User: The target is a plasmid stabilization protein from Bacteroidota.

Target sequence: MAGRAIIWTHLARQQRRAVLSYWAKRNKSNFYSKKLLKTISQRTLQIAENPMLFRSANRSGVRAASLGNYTLFYKYNDLELVVLLFWDNRQDPEKLVKLLNK

Starting minibinder sequence: MSERYFPISKDGRRYTREEVREAKRRFLEKYKRSKNPELRELAREVDAIYRRLLGDSIFMEIMELIAGKALAEGDPEKFLRAVRRAFEEYERR

Advisor: All structures and binding effects here are computed estimates that only experiments could confirm.

User: The first trial makes the binder substitutions Y5F/I58Q/E91P. What happens?

Advisor: They are predicted to impair binding greatly. Binder I58, in helix 3, originally sits against target A57, N58, V62, R63, A64 and F73, while binder Y5 and E91 only graze the target. The variant cannot be placed reliably. A polar glutamine may suit that partly hydrophobic patch poorly, and proline may disturb helix 4.

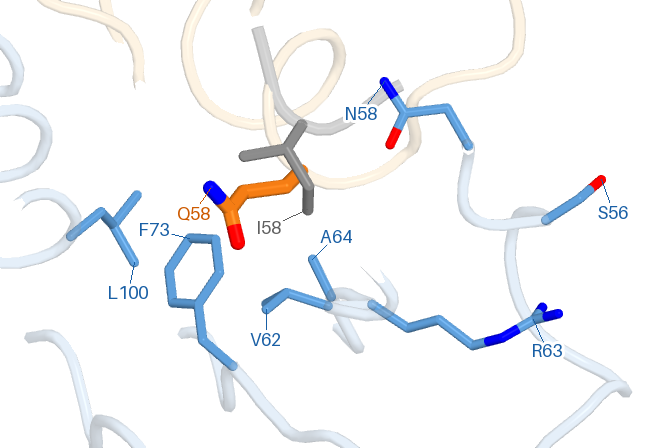
Binder I58Q near target V62, A64 and F73, with the old side chain gray, the new one orange and target residues blue. Only one of the repeated predictions is pictured each time, with dashes for its possible hydrogen bonds; a bond that most other predictions lack is treated as absent in the text.

User: What about R4M/E89L/Y90A?

Advisor: It ranks far worse than the start. In helix 4, binder E89 lies against target V97 and K98, and binder Y90 touches V97 and hydrogen-bonds to target N58. Binder R4 is peripheral. No dependable complex emerges, so losing the tyrosine's ring and hydroxyl is only a plausible cause.

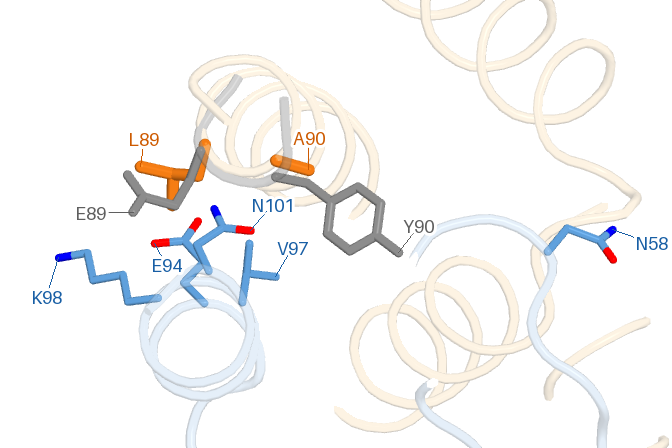
Binder E89L/Y90A beside target N58, V97, K98 and N101.

User: And Y5M/L53A/I66A?

Advisor: The predicted effect is strongly negative, and the binding geometry becomes uncertain. Beforehand, binder I66 rests on target P93, binder Y5 skims target G68 and N69, and binder L53 has no consistent partner on the target. The alanines may remove hydrophobic packing both at the interface and within the binder.

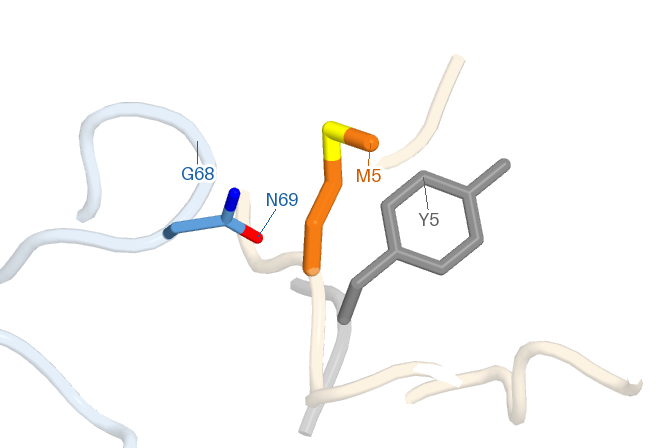
Binder Y5M beside target G68 and N69.

User: How does P7F/I58V/Y90R fare?

Advisor: It ranks worse than the start. Binder position 7 shifts its contact from target R90 to N89, and binder V58 no longer reaches target A57 or A64. Y90R gives up the contacts with target N58 and V97 and puts a positive charge near target R59, which may repel it.

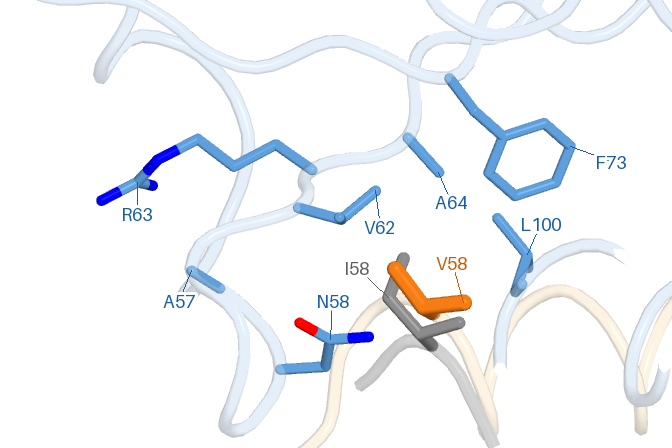
Binder I58V among target A57, N58, V62, A64 and F73.

User: What does I58V do alone?

Advisor: It is predicted to improve binding and becomes the running best. The smaller valine retains target N58, V62, R63 and F73 but drops A57 and A64, and binder S57 loses its backbone hydrogen bond to target A57. These losses don't explain the gain, though valine may fit more easily. The previous setback thus appears to come from P7F, Y90R or both.

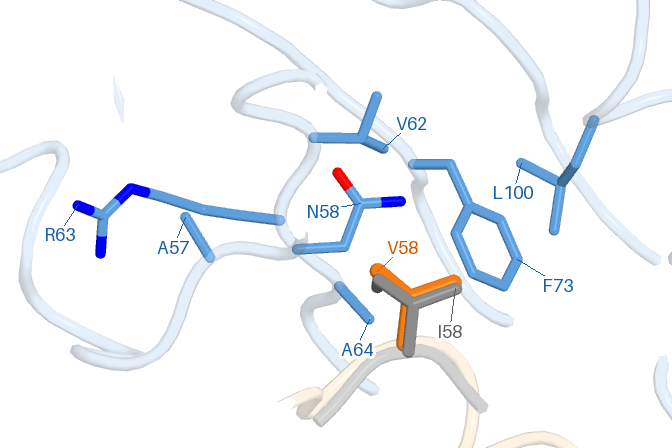
Binder I58V with target N58, V62, R63 and F73.

User: With I58V carried forward, what about P7F/S57L/Y90L?

Advisor: That design is far less likely to bind, by the model, and has no trustworthy placement. In the running best, binder P7 touches target R90, binder S57 hydrogen-bonds to the backbone of target S56, and binder Y90 bonds to target N58. Leucine side chains can make neither bond, which may contribute.

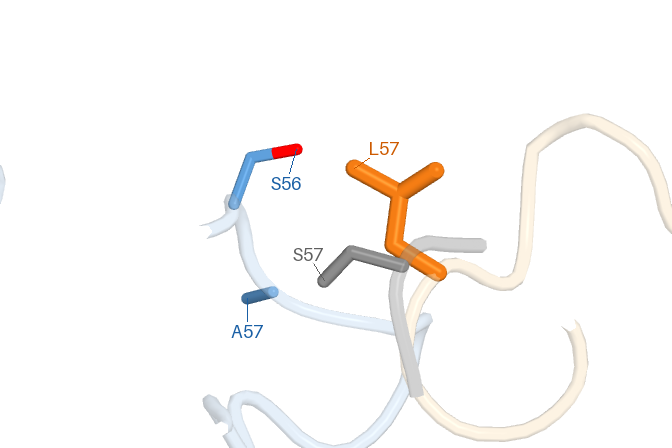
Binder S57L next to target S56 and A57.

User: What comes of F6M/S57F/K69R?

Advisor: It is computed to be highly unfavorable. Binder position 6 stays marginal. Binder F57 lies against target R55 and S56 but lacks serine's hydrogen bond. K69R exchanges packing on target P93 for contact with D92 and bonds to the backbone of target R90 and Q91. The losses may outweigh these gains, but no substitution is isolated.

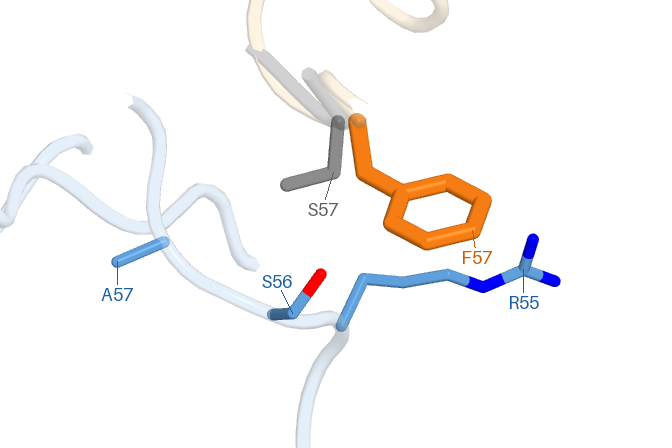
Binder S57F with target R55, S56 and A57.

User: And L65V by itself?

Advisor: It ranks far worse than the running best. Valine in helix 3 still touches target N89 and P93, as leucine does. Elsewhere, the backbone of binder F6 gains a hydrogen bond to target N69, and binder E89 loses its side-chain bond to target N101. The contacts hardly explain so large a drop; perhaps the shorter, beta-branched valine fills the space less well and destabilizes the helix.

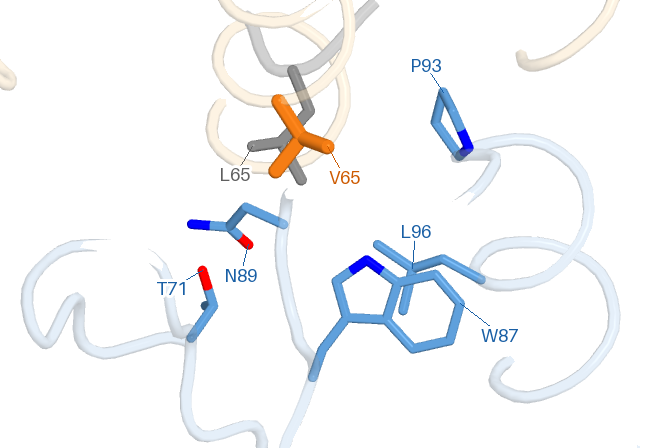
Binder L65V near target W87, N89, P93 and L96.

User: How about P7L/S57T/I62V?

Advisor: The predicted effect is roughly neutral, so the running best stands. Binder T57 preserves the hydroxyl bond to target S56, and binder V62 still meets target V97. Binder L7 touches target N89 as well as R90. New contacts from binder F6, I8 and R17 to target N89, N69 and S66, respectively, bring no net advantage.

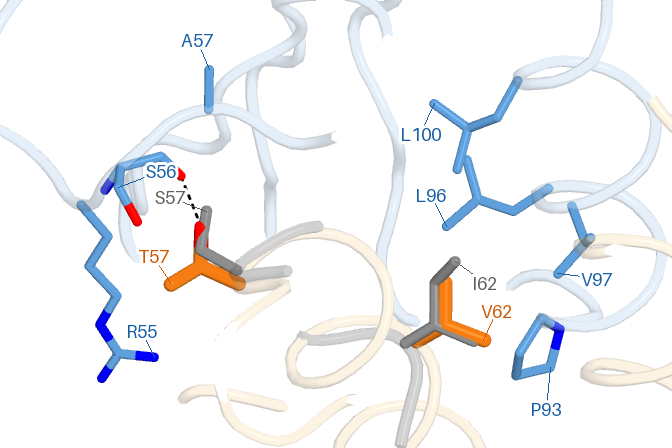
Binder S57T/I62V with target S56, L96 and V97.

User: What does V58T/E89W/E91Y do?

Advisor: It is predicted to impair binding severely. Binder T58 bonds to the backbone of target V62 but keeps only target F73 as a packing partner. Binder W89 retains packing on target V97 and K98 but loses the side-chain bond to N101, and E91Y removes a salt bridge to target R59. Poorer packing and lost charge pairing could both matter.

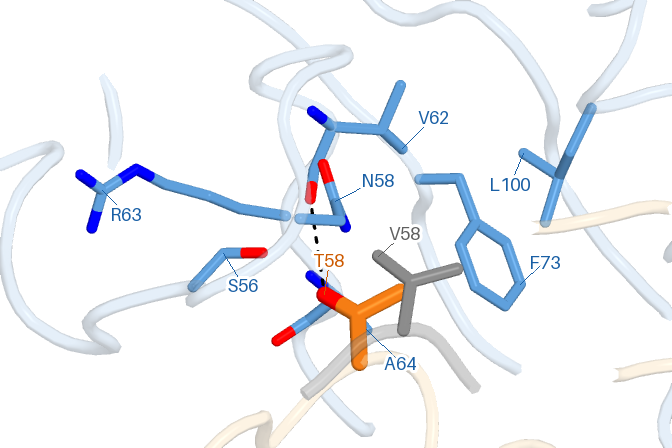
Binder V58T among target N58, V62, R63 and F73.

User: And E61K/A86L/R92F?

Advisor: The predicted effect is strongly negative. Binder K61 keeps target T71 and adds contact with A64 and a hydrogen bond to S66, while binder position 92 remains peripheral. Binder L86 now presses on target V97, but binder E89 loses its packing on V97 and K98 and its side-chain bond to target N101. The larger leucine may displace its helix neighbour.

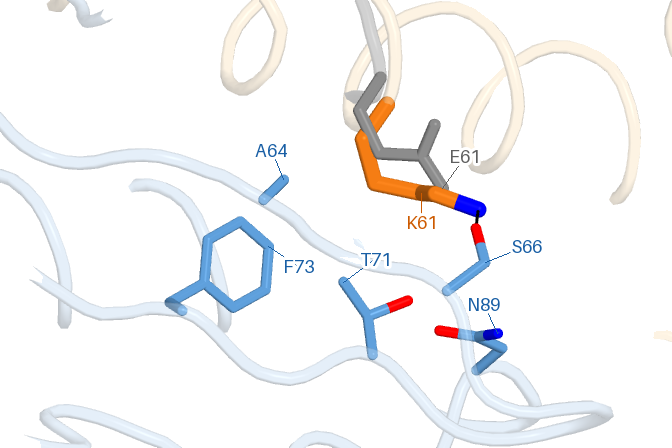
Binder E61K beside target A64, S66 and T71.

User: What happens with P7F/D56F/R85K?

Advisor: It ranks far worse, with no reliable bound arrangement. In the running best, binder P7 meets target R90, binder D56 meets target N58, and binder R85 forms a salt bridge with target E94. Lysine keeps the charge but has less reach, and the phenylalanines add bulk; any of these could be responsible.

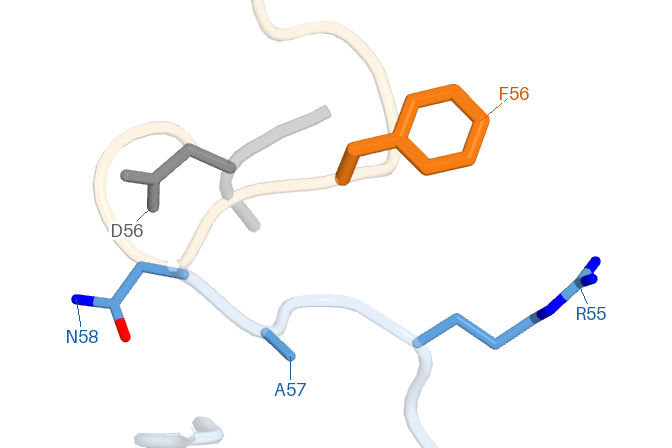
Binder D56F near target R55, A57 and N58.

User: What happens with P7S/S9E/K69H?

Advisor: It ranks better and becomes the running best. In strand 1, binder S7 replaces proline's contact on target R90 with hydrogen bonds to target G68, N69 and N89. The G68 bond joins the backbones, plausibly helped by the amide hydrogen that proline lacks. Binder E9 bonds to target N69, where serine had no lasting contact. Binder H69 keeps target P93, adds R90 and bonds to the backbone of target N89 and Q91. This polar network may explain the gain, but the credit cannot be divided.

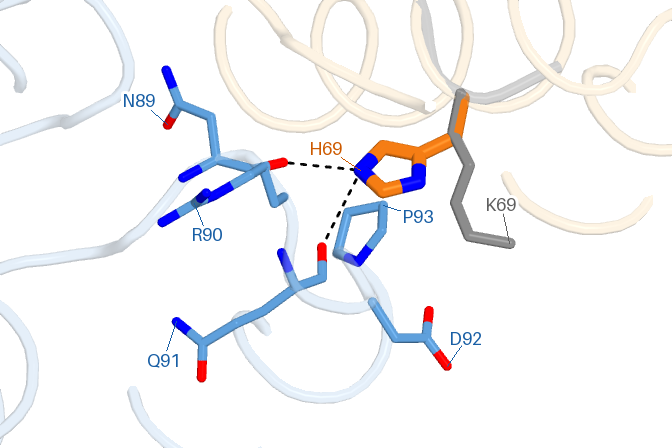
Binder K69H with target N89, R90, Q91 and P93.

User: Building on P7S/S9E/I58V/K69H, what about D56M/V58K/Y90I?

Advisor: It is computed to be highly unfavorable, and no convincing complex is found. Binder V58 normally nestles against target V62 and F73, where a lysine could be costly to bury and would lie near target R63. Binder D56 and Y90 both contact target N58 beforehand, and isoleucine cannot reproduce the tyrosine's side-chain bond.

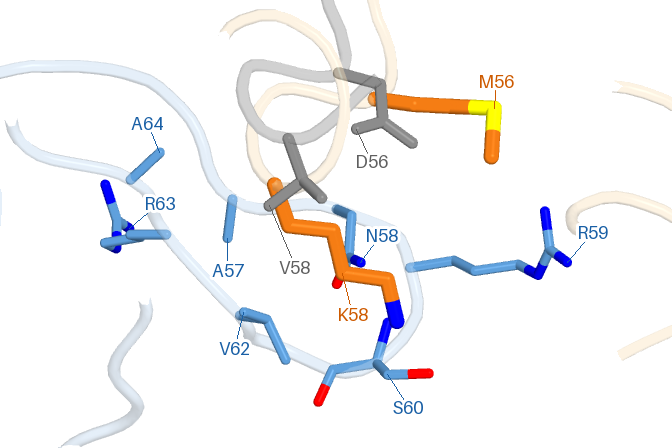
Binder D56M/V58K laid onto the earlier design's pose, near target N58, V62 and R63.

User: How does S57N/E61I/E91K compare?

Advisor: It ranks about the same and is not kept. Binder N57 bonds to target S56 through its own backbone and also to the backbone of target A64. Binder I61 retains target T71 but loses A64 and S66, binder R17 also loses S66, and E91K removes the salt bridge to target R59. Those contacts may be dispensable, or the asparagine may compensate.

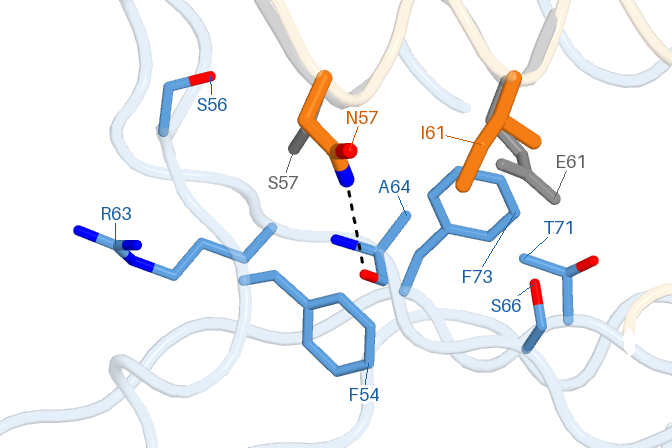
Binder S57N/E61I with target S56, A64, S66 and T71.

User: And F6Q/E9R/S57E?

Advisor: This variant is less likely to bind, by the model. Binder E57 gains a salt bridge to target R55 but loses the bond to S56, and binder position 6 stays marginal. Binder R9 lacks glutamate's bond to target N69, and binder S7 loses its bonds to target G68, N69 and N89. Loosening this strand probably costs more than the salt bridge returns.

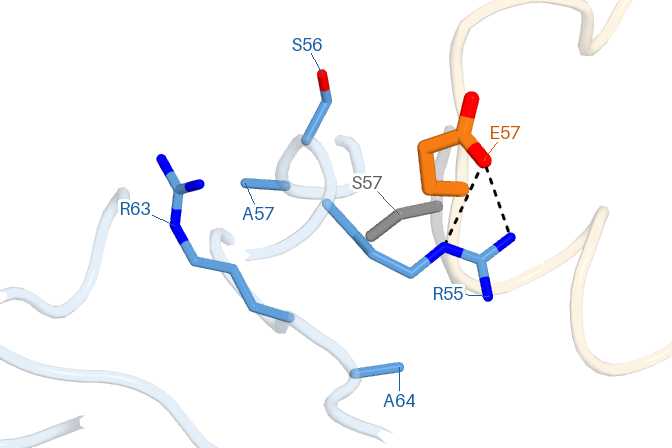
Binder S57E beside target R55 and S56.

User: What does L65W do?

Advisor: It is predicted to impair binding greatly. Binder L65 fits against target N89 and P93, whereas the tryptophan variant cannot be positioned with confidence. Its ring is probably too large. Together with L65V, this suggests a site sensitive to size and shape.

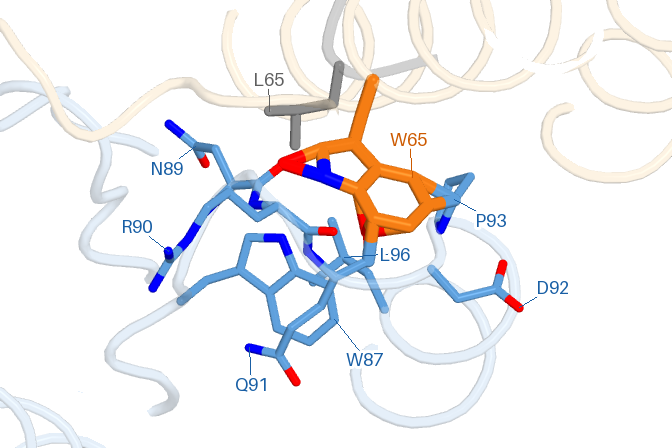
Binder L65W among target W87, N89, P93 and L96.

User: Which design is best overall?

Advisor: The one carrying P7S/S9E/I58V/K69H, which ranks far better than the start and has a confidently predicted interface.

Final sequence: MSERYFSIEKDGRRYTREEVREAKRRFLEKYKRSKNPELRELAREVDAIYRRLLGDSVFMEIMELIAGHALAEGDPEKFLRAVRRAFEEYERR

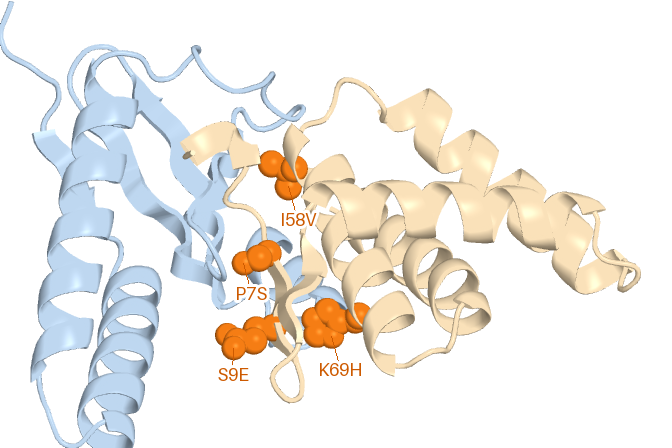
The final complex, with the target pale blue, the binder pale orange and the side chains of P7S/S9E/I58V/K69H as orange spheres.

User: What does this target want from a binder?

Advisor: The predictions favor closely fitted aliphatic side chains on helix 3. The clearest evidence, from single substitutions, supports valine at binder position 58, against target V62 and F73, and leucine at binder position 65, against target N89 and P93. Binder I62 and I66 extend that surface over target V97 and P93.

Around it, they favor hydrogen-bonding groups, though this evidence comes from combined substitutions: binder S7 and E9 facing the target's G68 and N69 loop, binder H69 along target N89 to Q91, and a small polar residue at binder position 57. On helix 4, they favor keeping binder R85 paired with target E94, binder E89 against target V97, K98 and N101, and binder Y90 spanning target N58 and V97.

Designs rank worse with polar or charged residues at binder position 58, valine or tryptophan at 65, bulky hydrophobic residues at 57, or any tested replacement of Y90. The predictions also argue against adding a contact at the expense of established ones on strand 1 or helix 4.